# Editing a minibinder against a Streptococcus PadR family transcriptional regulator

Target sequence: MTYSEYVEKGKMKKEYAITASGRILFLEWLKTPINMSKNKNMDLGKFLFMGYLPKREQLQMLDLTIEGLEVEVQEFEAVKDAIRFTEEQEKVKAYLEQNSHLATELIETSQAADLAESISQIGYFEMKTLEFGLDSARFQLDLFTKLRQQLAENEKEG

Starting binder: DLDPSSNFFLILFLVKLEVLKKGLSEEERQKALDEAFDELEKKYKDDKKAQPAIKVARRLFEKFGLGSFPEEESEEEQ

Computed backbone of the complex, before any changes:
Amino acid sequence: MTYSEYVEKGKMKKEYAITASGRILFLEWLKTPINMSKNKNMDLGKFLFMGYLPKREQLQMLDLTIEGLEVEVQEFEAVKDAIRFTEEQEKVKAYLEQNSHLATELIETSQAADLAESISQIGYFEMKTLEFGLDSARFQLDLFTKLRQQLAENEKEG
Amino acid sequence: DLDPSSNFFLILFLVKLEVLKKGLSEEERQKALDEAFDELEKKYKDDKKAQPAIKVARRLFEKFGLGSFPEEESEEEQ
């Protein structure tokens, strides 16, 4: 613990800290462009090999994949719909008020006008990340659902 | 329904602090993330709003990964 308040014996103390070196490395990493080709999704590579399965097993795998994506979409939607933006930001604010060193560092690093602006920016990108996850799951669900339908239609006889 | 917040923002914020620990390799950061989520699941075991939020927050890290997150200089140059 690098926080001076930690030294109270038999008392509550801060249980974690952000180190200066780790923070600097992290912030420099954030300044680099997003590189989508570094994302690893090894399971999607199965798509390249689907032709090695008989059609019944292709459909079974797609059914399981679709079921999993349906659950994922529902879970993401439930969390998104349950978010109370203002109330949740007040909880982050309360945490930062109890951890004034962190609050000061965030404002100085981001050059925010005040704590409220810093909290707003943090929540904005957290919400965007959730939205990206949901949009991705919806896209995959739609894609695999359409593929499953096409494969099933090809099973129809002439 | 006007139910209280799921704590999603706070949960995600606290877990992000674990990623910032110094000197951690990619593998160590992943372990720290898993442990932080496990601790939050225990802490909020009886909180019906927090449990789905923790699950979704963990899923976001799985989907987007931290593989490009920089590591300290390594001694793996043998």

Nothing here is measured in a lab: the structures are predicted, and each outcome comes from a model's score for the interface.

## Trial 1: L17A+L20F

L17A+L20F leaves predicted binding essentially unchanged. In the binder's first helix, alanine gives up L17's contacts with target Y95 and L102, while the larger F20 keeps target F26 and adds R23. Loss and gain may cancel. The starting binder remains the working design.

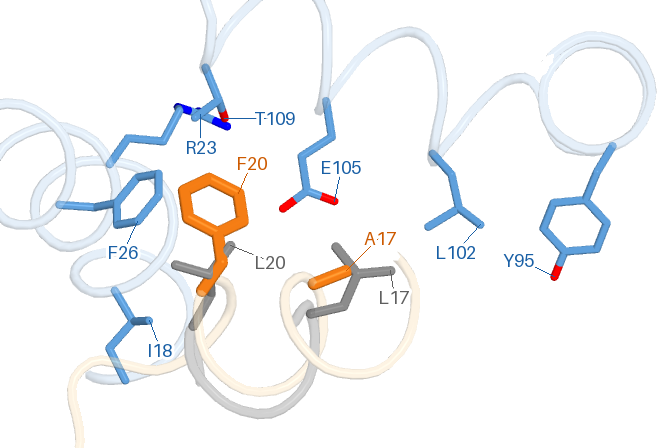
L17A and L20F near target R23, F26, Y95 and L102, with old side chains gray, new ones orange and target residues blue. In every panel, a dashed line is a polar contact in that particular model; the description keeps to bonds found in a majority of the models.

## Trial 2: P52W+L60H+P70I

Predicted affinity is far lower with P52W+L60H+P70I, and the model cannot place the binder reliably. In the working design, L60 on helix 3 rests against target F76, T129 and L130, and loop residue P70 against target L25 and W29. Polar histidine may suit the first patch poorly, though any of the edits could be responsible.

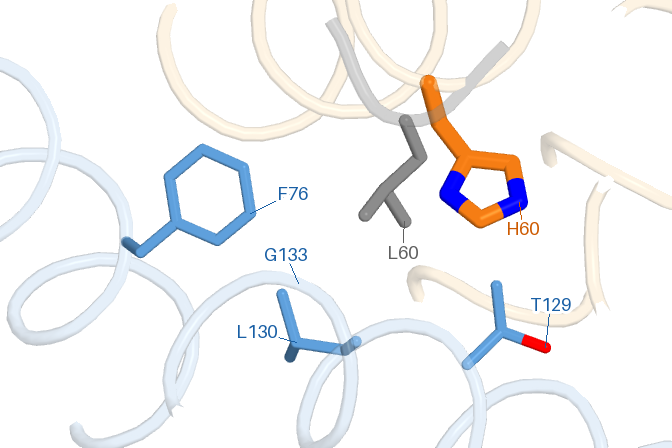
L60H, overlaid on the earlier pose, beside target F76, T129 and L130.

## Trial 3: E39K+E72H+E77K

E39K+E72H+E77K is superior by the score and becomes the working design. The contacts do not explain why: binder positions 39 (helix 2) and 77 (helix 4) have no lasting partner before or after, and 72 only grazes target L25. Shedding negative charge might help against a glutamate-rich target.

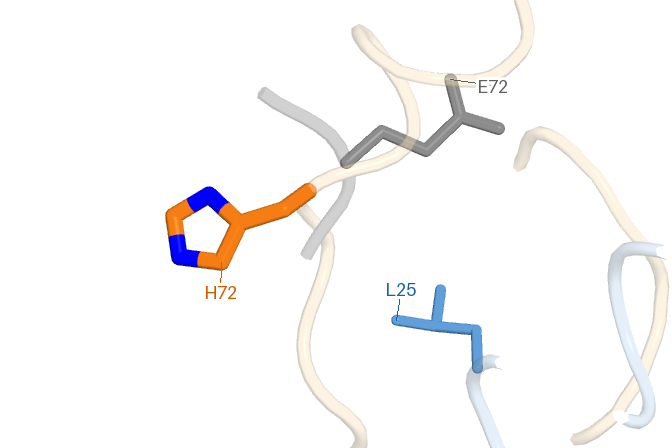
The binder's E72H beside target L25.

## Trial 4: F8Y+L14E+K22P

With F8Y+L14E+K22P, predicted binding is about the same, so the edits are dropped. On helix 1, Y8 gains a hydrogen bond to the backbone of target E126 but loses target V79. E14 gives up leucine's contact with target Y95, while loop residue P22 picks up target G22.

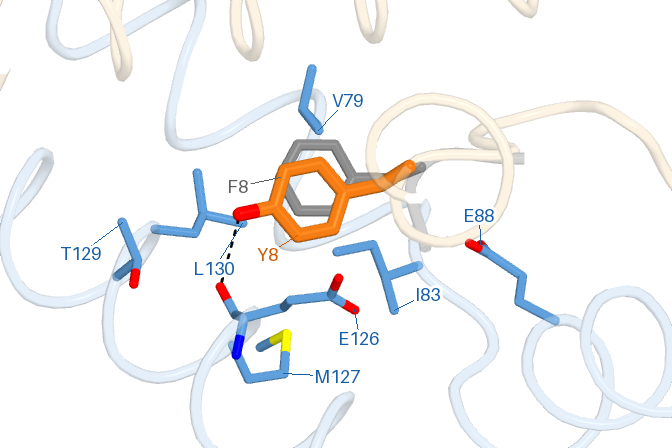
F8Y among target V79, I83, E126 and L130.

## Trial 5: F9L+R59Q+L60P

F9L+R59Q+L60P is predicted to weaken binding severely, leaving no trustworthy bound arrangement. The edits replace F9, nestled among target I83, F85 and M127, and remove the charge that pairs R59 with target E72. Proline at 60 is a plausible culprit, since it can distort helix 3 as well as cost leucine's packing.

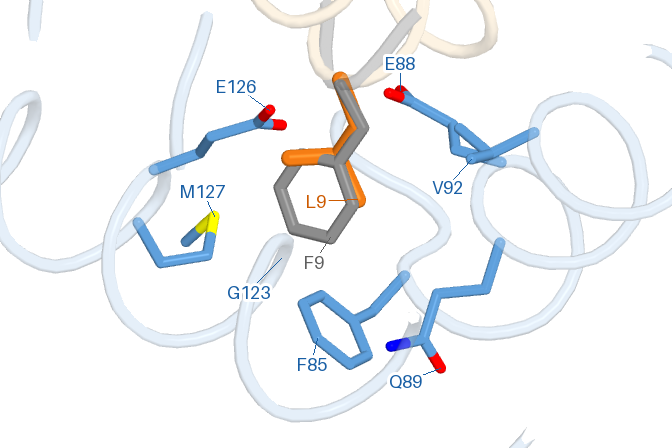
F9L with target F85, E88 and M127.

## Trial 6: S6G+E76M

S6G+E76M makes no real difference to predicted affinity and is not kept. Glycine loses the hydrogen bonds from S6, in the binder's opening loop, to target E88. On helix 4, M76 finds target L25, E28 and W29, perhaps compensating.

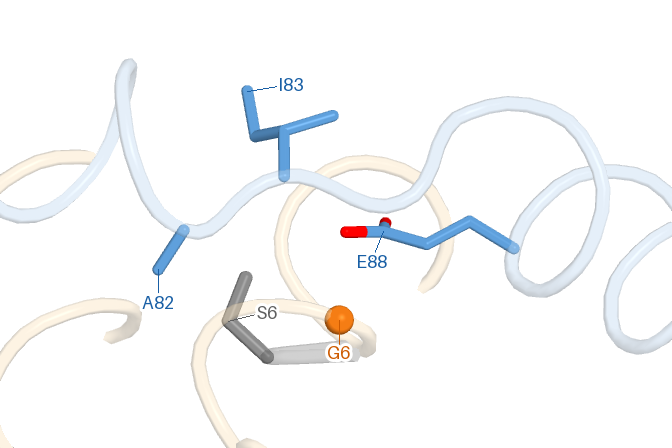
S6G near target A82, I83 and E88.

## Trial 7: D3S+F69Y+Q78M

Predicted binding holds level after the loop edits D3S+F69Y+Q78M, and the working design stands. Y69 lies against target F26 and W29 as phenylalanine does, suggesting that either ring serves. Binder position 3 stays unengaged, and M78 adds a contact with target S21.

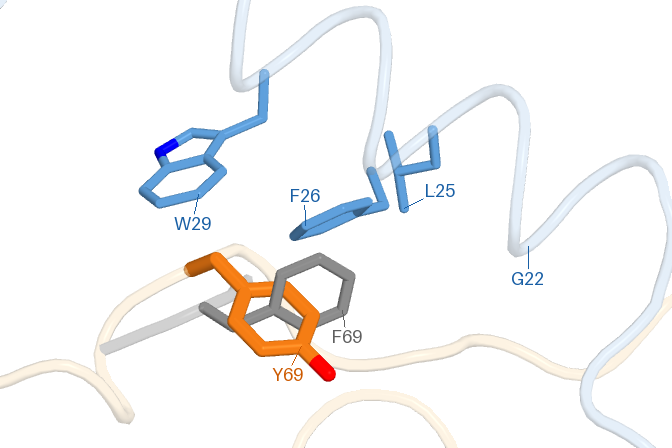
F69Y beside target F26 and W29.

## Trial 8: S5G+L60D+E76R

S5G+L60D+E76R reduces predicted binding. D60 keeps target T129 but loses F76 and L130, hydrophobic residues that probably make poor company for a short, charged side chain. G5 also loses serine's hydrogen bond to target K91, and R76 finds no stable partner.

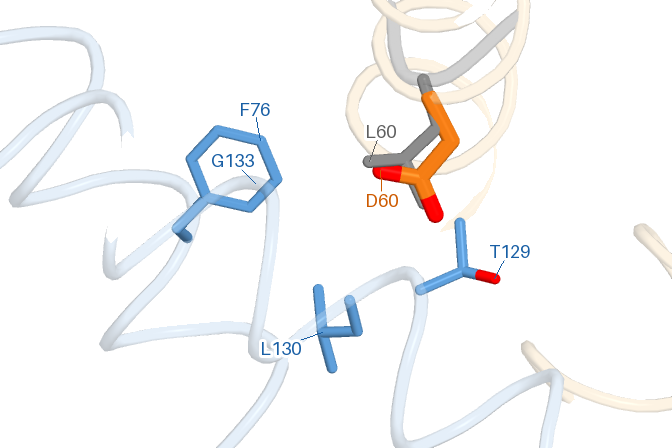
L60D with target F76, T129 and L130.

## Trial 9: K55L+E62I

The helix 3 pair K55L+E62I is inferior by the score. L55 still touches target E75 but cannot form lysine's salt bridge, and I62 loses a faint contact with target N41. The binder also shifts, shedding hydrogen bonds from its opening loop, so the missing charge pair may be only part of the cost.

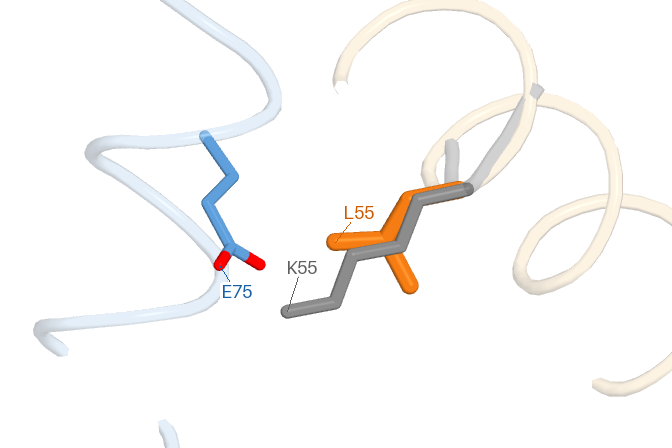
K55L beside target E75.

## Trial 10: P52R+K63W+F64K

Predicted binding is much weaker with P52R+K63W+F64K, and the binder's placement becomes uncertain. On helix 3, tryptophan cannot reproduce K63's salt bridge to target E72, and lysine puts a charge where F64 meets target F132 and G133. Either could hurt, as could arginine near the target's hydrophobic V79.

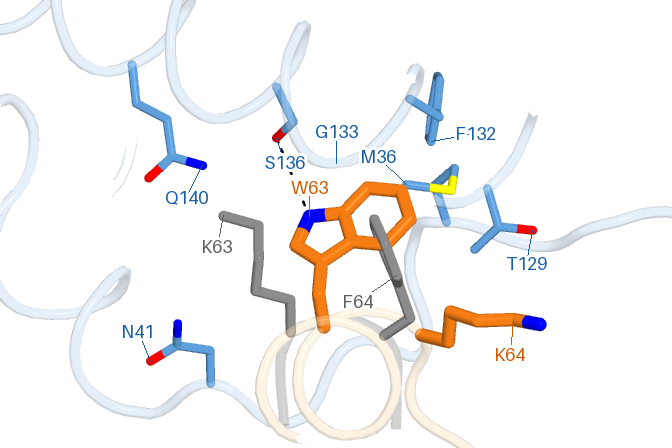
K63W and F64K near target N41, T129, F132 and G133.

## Trial 11: F8W+L20Y+S68F

F8W+L20Y+S68F lowers predicted affinity, although each edited residue keeps its target partners: V79, I83, E88 and L130 for W8, F26 for Y20, and marginally W29 for F68. Elsewhere, binder N7 loses a hydrogen bond to target E88, and binder K63 and F64 lose some packing. The added bulk may disturb the wider fit.

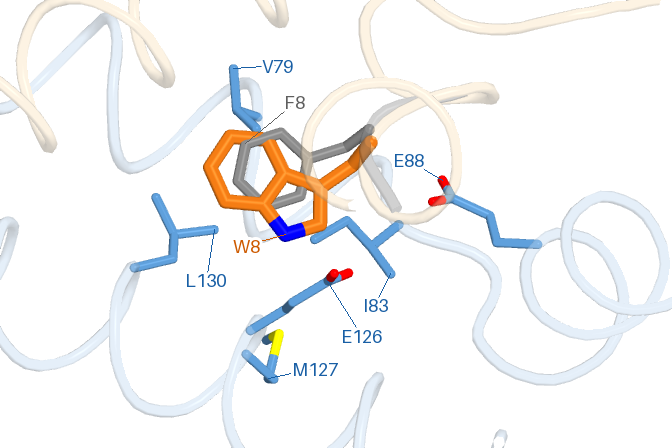
F8W among target V79, I83 and L130.

## Trial 12: F9Y+L10I+K21Y

F9Y+L10I+K21Y is predicted to weaken binding. Y9 trades target Q89 and G123 for E126, and I10 trades target Y95 for K91, while Y21 gains target R23 and F26. The hydroxyl at 9 or the beta-branched isoleucine may sit awkwardly at the start of helix 1, where nearby hydrogen bonds to target E88 disappear.

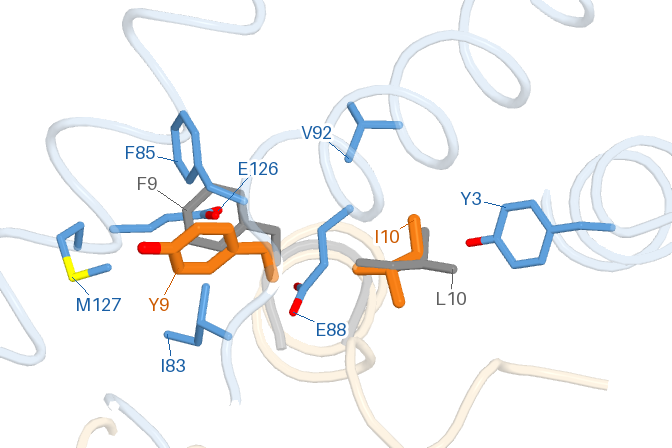
F9Y and L10I with target I83, F85, V92 and M127.

## Trial 13: D3Q+F9L+K16Q

Predicted binding is improved by D3Q+F9L+K16Q, and these edits join the working design. Q3 makes a backbone hydrogen bond with target R84 as the opening loop settles against target A82 and R84. L9 retains most of phenylalanine's partners, and Q16 replaces a salt bridge to target E126 with a hydrogen bond. No single edit can take the credit, but F9L now looks an unlikely sole cause of trial 5's collapse.

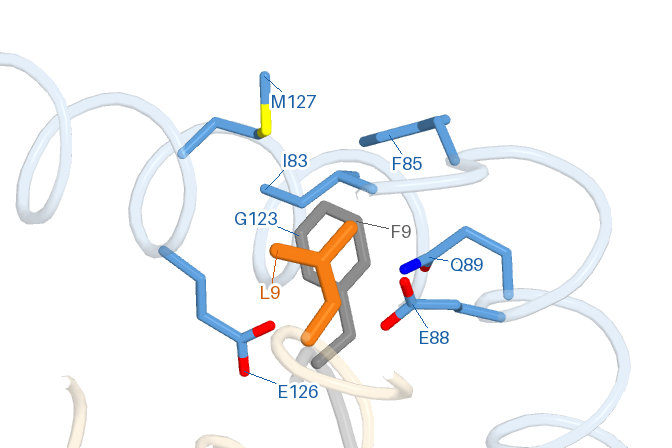
F9L among target I83, F85, E126 and M127.

## Trial 14: L9K+L20E+R59K

L9K+L20E+R59K is far inferior by the score. K9 loses leucine's packing against target I83 and M127, probably because a charge is ill suited to this largely hydrophobic pocket. E20 loses a backbone hydrogen bond with target A17. New salt bridges, from E20 to target R23 and K59 to target E75, do not rescue the design.

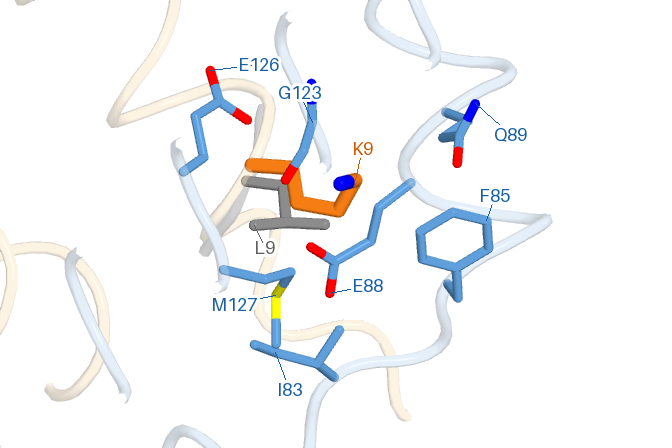
L9K with target I83, F85, G123 and M127.

## Trial 15: L12Y+F13N+L14I

Predicted affinity is lower after L12Y+F13N+L14I, all on helix 1. Y12 and I14 keep their respective target partners, E126 and Y95. Small, polar N13 hydrogen-bonds to target E126 but abandons the ring's contacts with target V92, Y95, L96 and I122, and the binder shifts. That lost packing is the likeliest explanation.

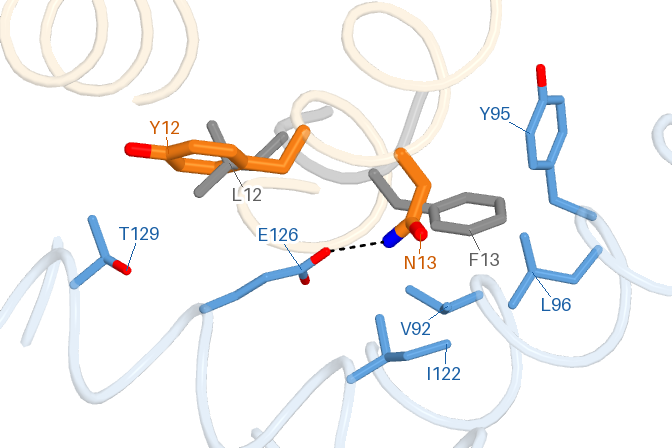
F13N and L12Y near target V92, Y95, I122 and E126.

## Trial 16: L24P+E73L

L24P+E73L gives weaker predicted binding, which the contacts do not account for. L73 on helix 4 gains target L25, and binder position 24 has no consistent partner either way. Proline might restrict the loop after helix 1 unfavorably.

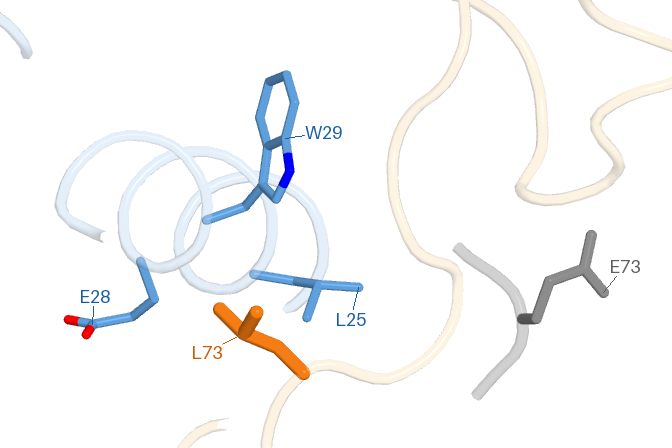
E73L near target L25, E28 and W29, with the old binder overlaid on the new pose.

## Trial 17: P52L+F64Y

P52L+F64Y is predicted to strengthen binding and is kept. Where proline only brushes target V79, L52 packs against both V79 and E75 of the target, and leucine generally favors a helix. Y64 preserves the ring's contacts with target F132 and G133. The added packing is a plausible reason, though neither edit is tested alone.

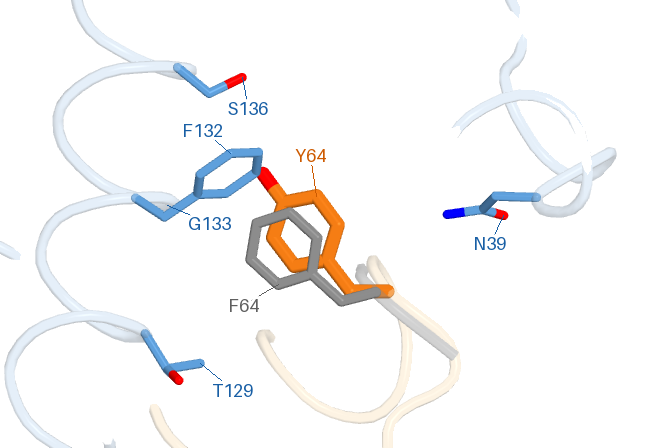
F64Y beside target F132, G133 and S136.

## The final design

The best design carries D3Q+F9L+K16Q+E39K+P52L+F64Y+E72H+E77K. Its predicted binding is far stronger than the starting binder's, and its interface is modelled with confidence.

Final sequence: DLQPSSNFLLILFLVQLEVLKKGLSEEERQKALDEAFDKLEKKYKDDKKAQLAIKVARRLFEKYGLGSFPEHESEEKQ

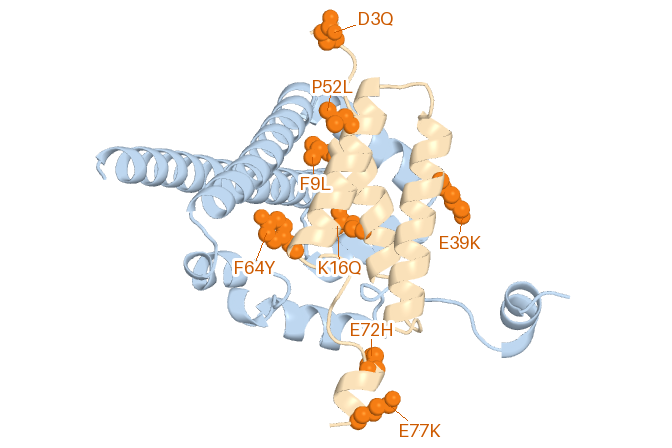
The final complex, with the target pale blue, the binder pale orange and side chains that differ from the start as orange spheres.

## What this target wants from a binder

The predictions favor hydrophobic faces on binder helices 1 and 3, though grouped edits make each position's preference an inference. On helix 1, that means phenylalanine or tyrosine at 8 against target I83 and L130, leucine or phenylalanine at 9 against target F85 and M127, and a large nonpolar side chain at 13 against target V92, Y95 and I122. On helix 3, it means leucines at 52 and 60 for target V79, F76 and L130, and an aromatic ring at 64 for target F132.

Around this core, favored designs pair binder K55 and K63 with target E75 and E72, and hydrogen-bond the start of helix 1 to target E88. Neutral glutamine can serve at binder position 16, opposite target E126, and a less acidic binder surface may help.

The predictions argue against charged or strongly polar side chains at binder positions 9, 13, 60 and 64, and against proline in the middle of helix 3. They favor keeping the hydrophobic core intact over trading it for salt bridges at the rim.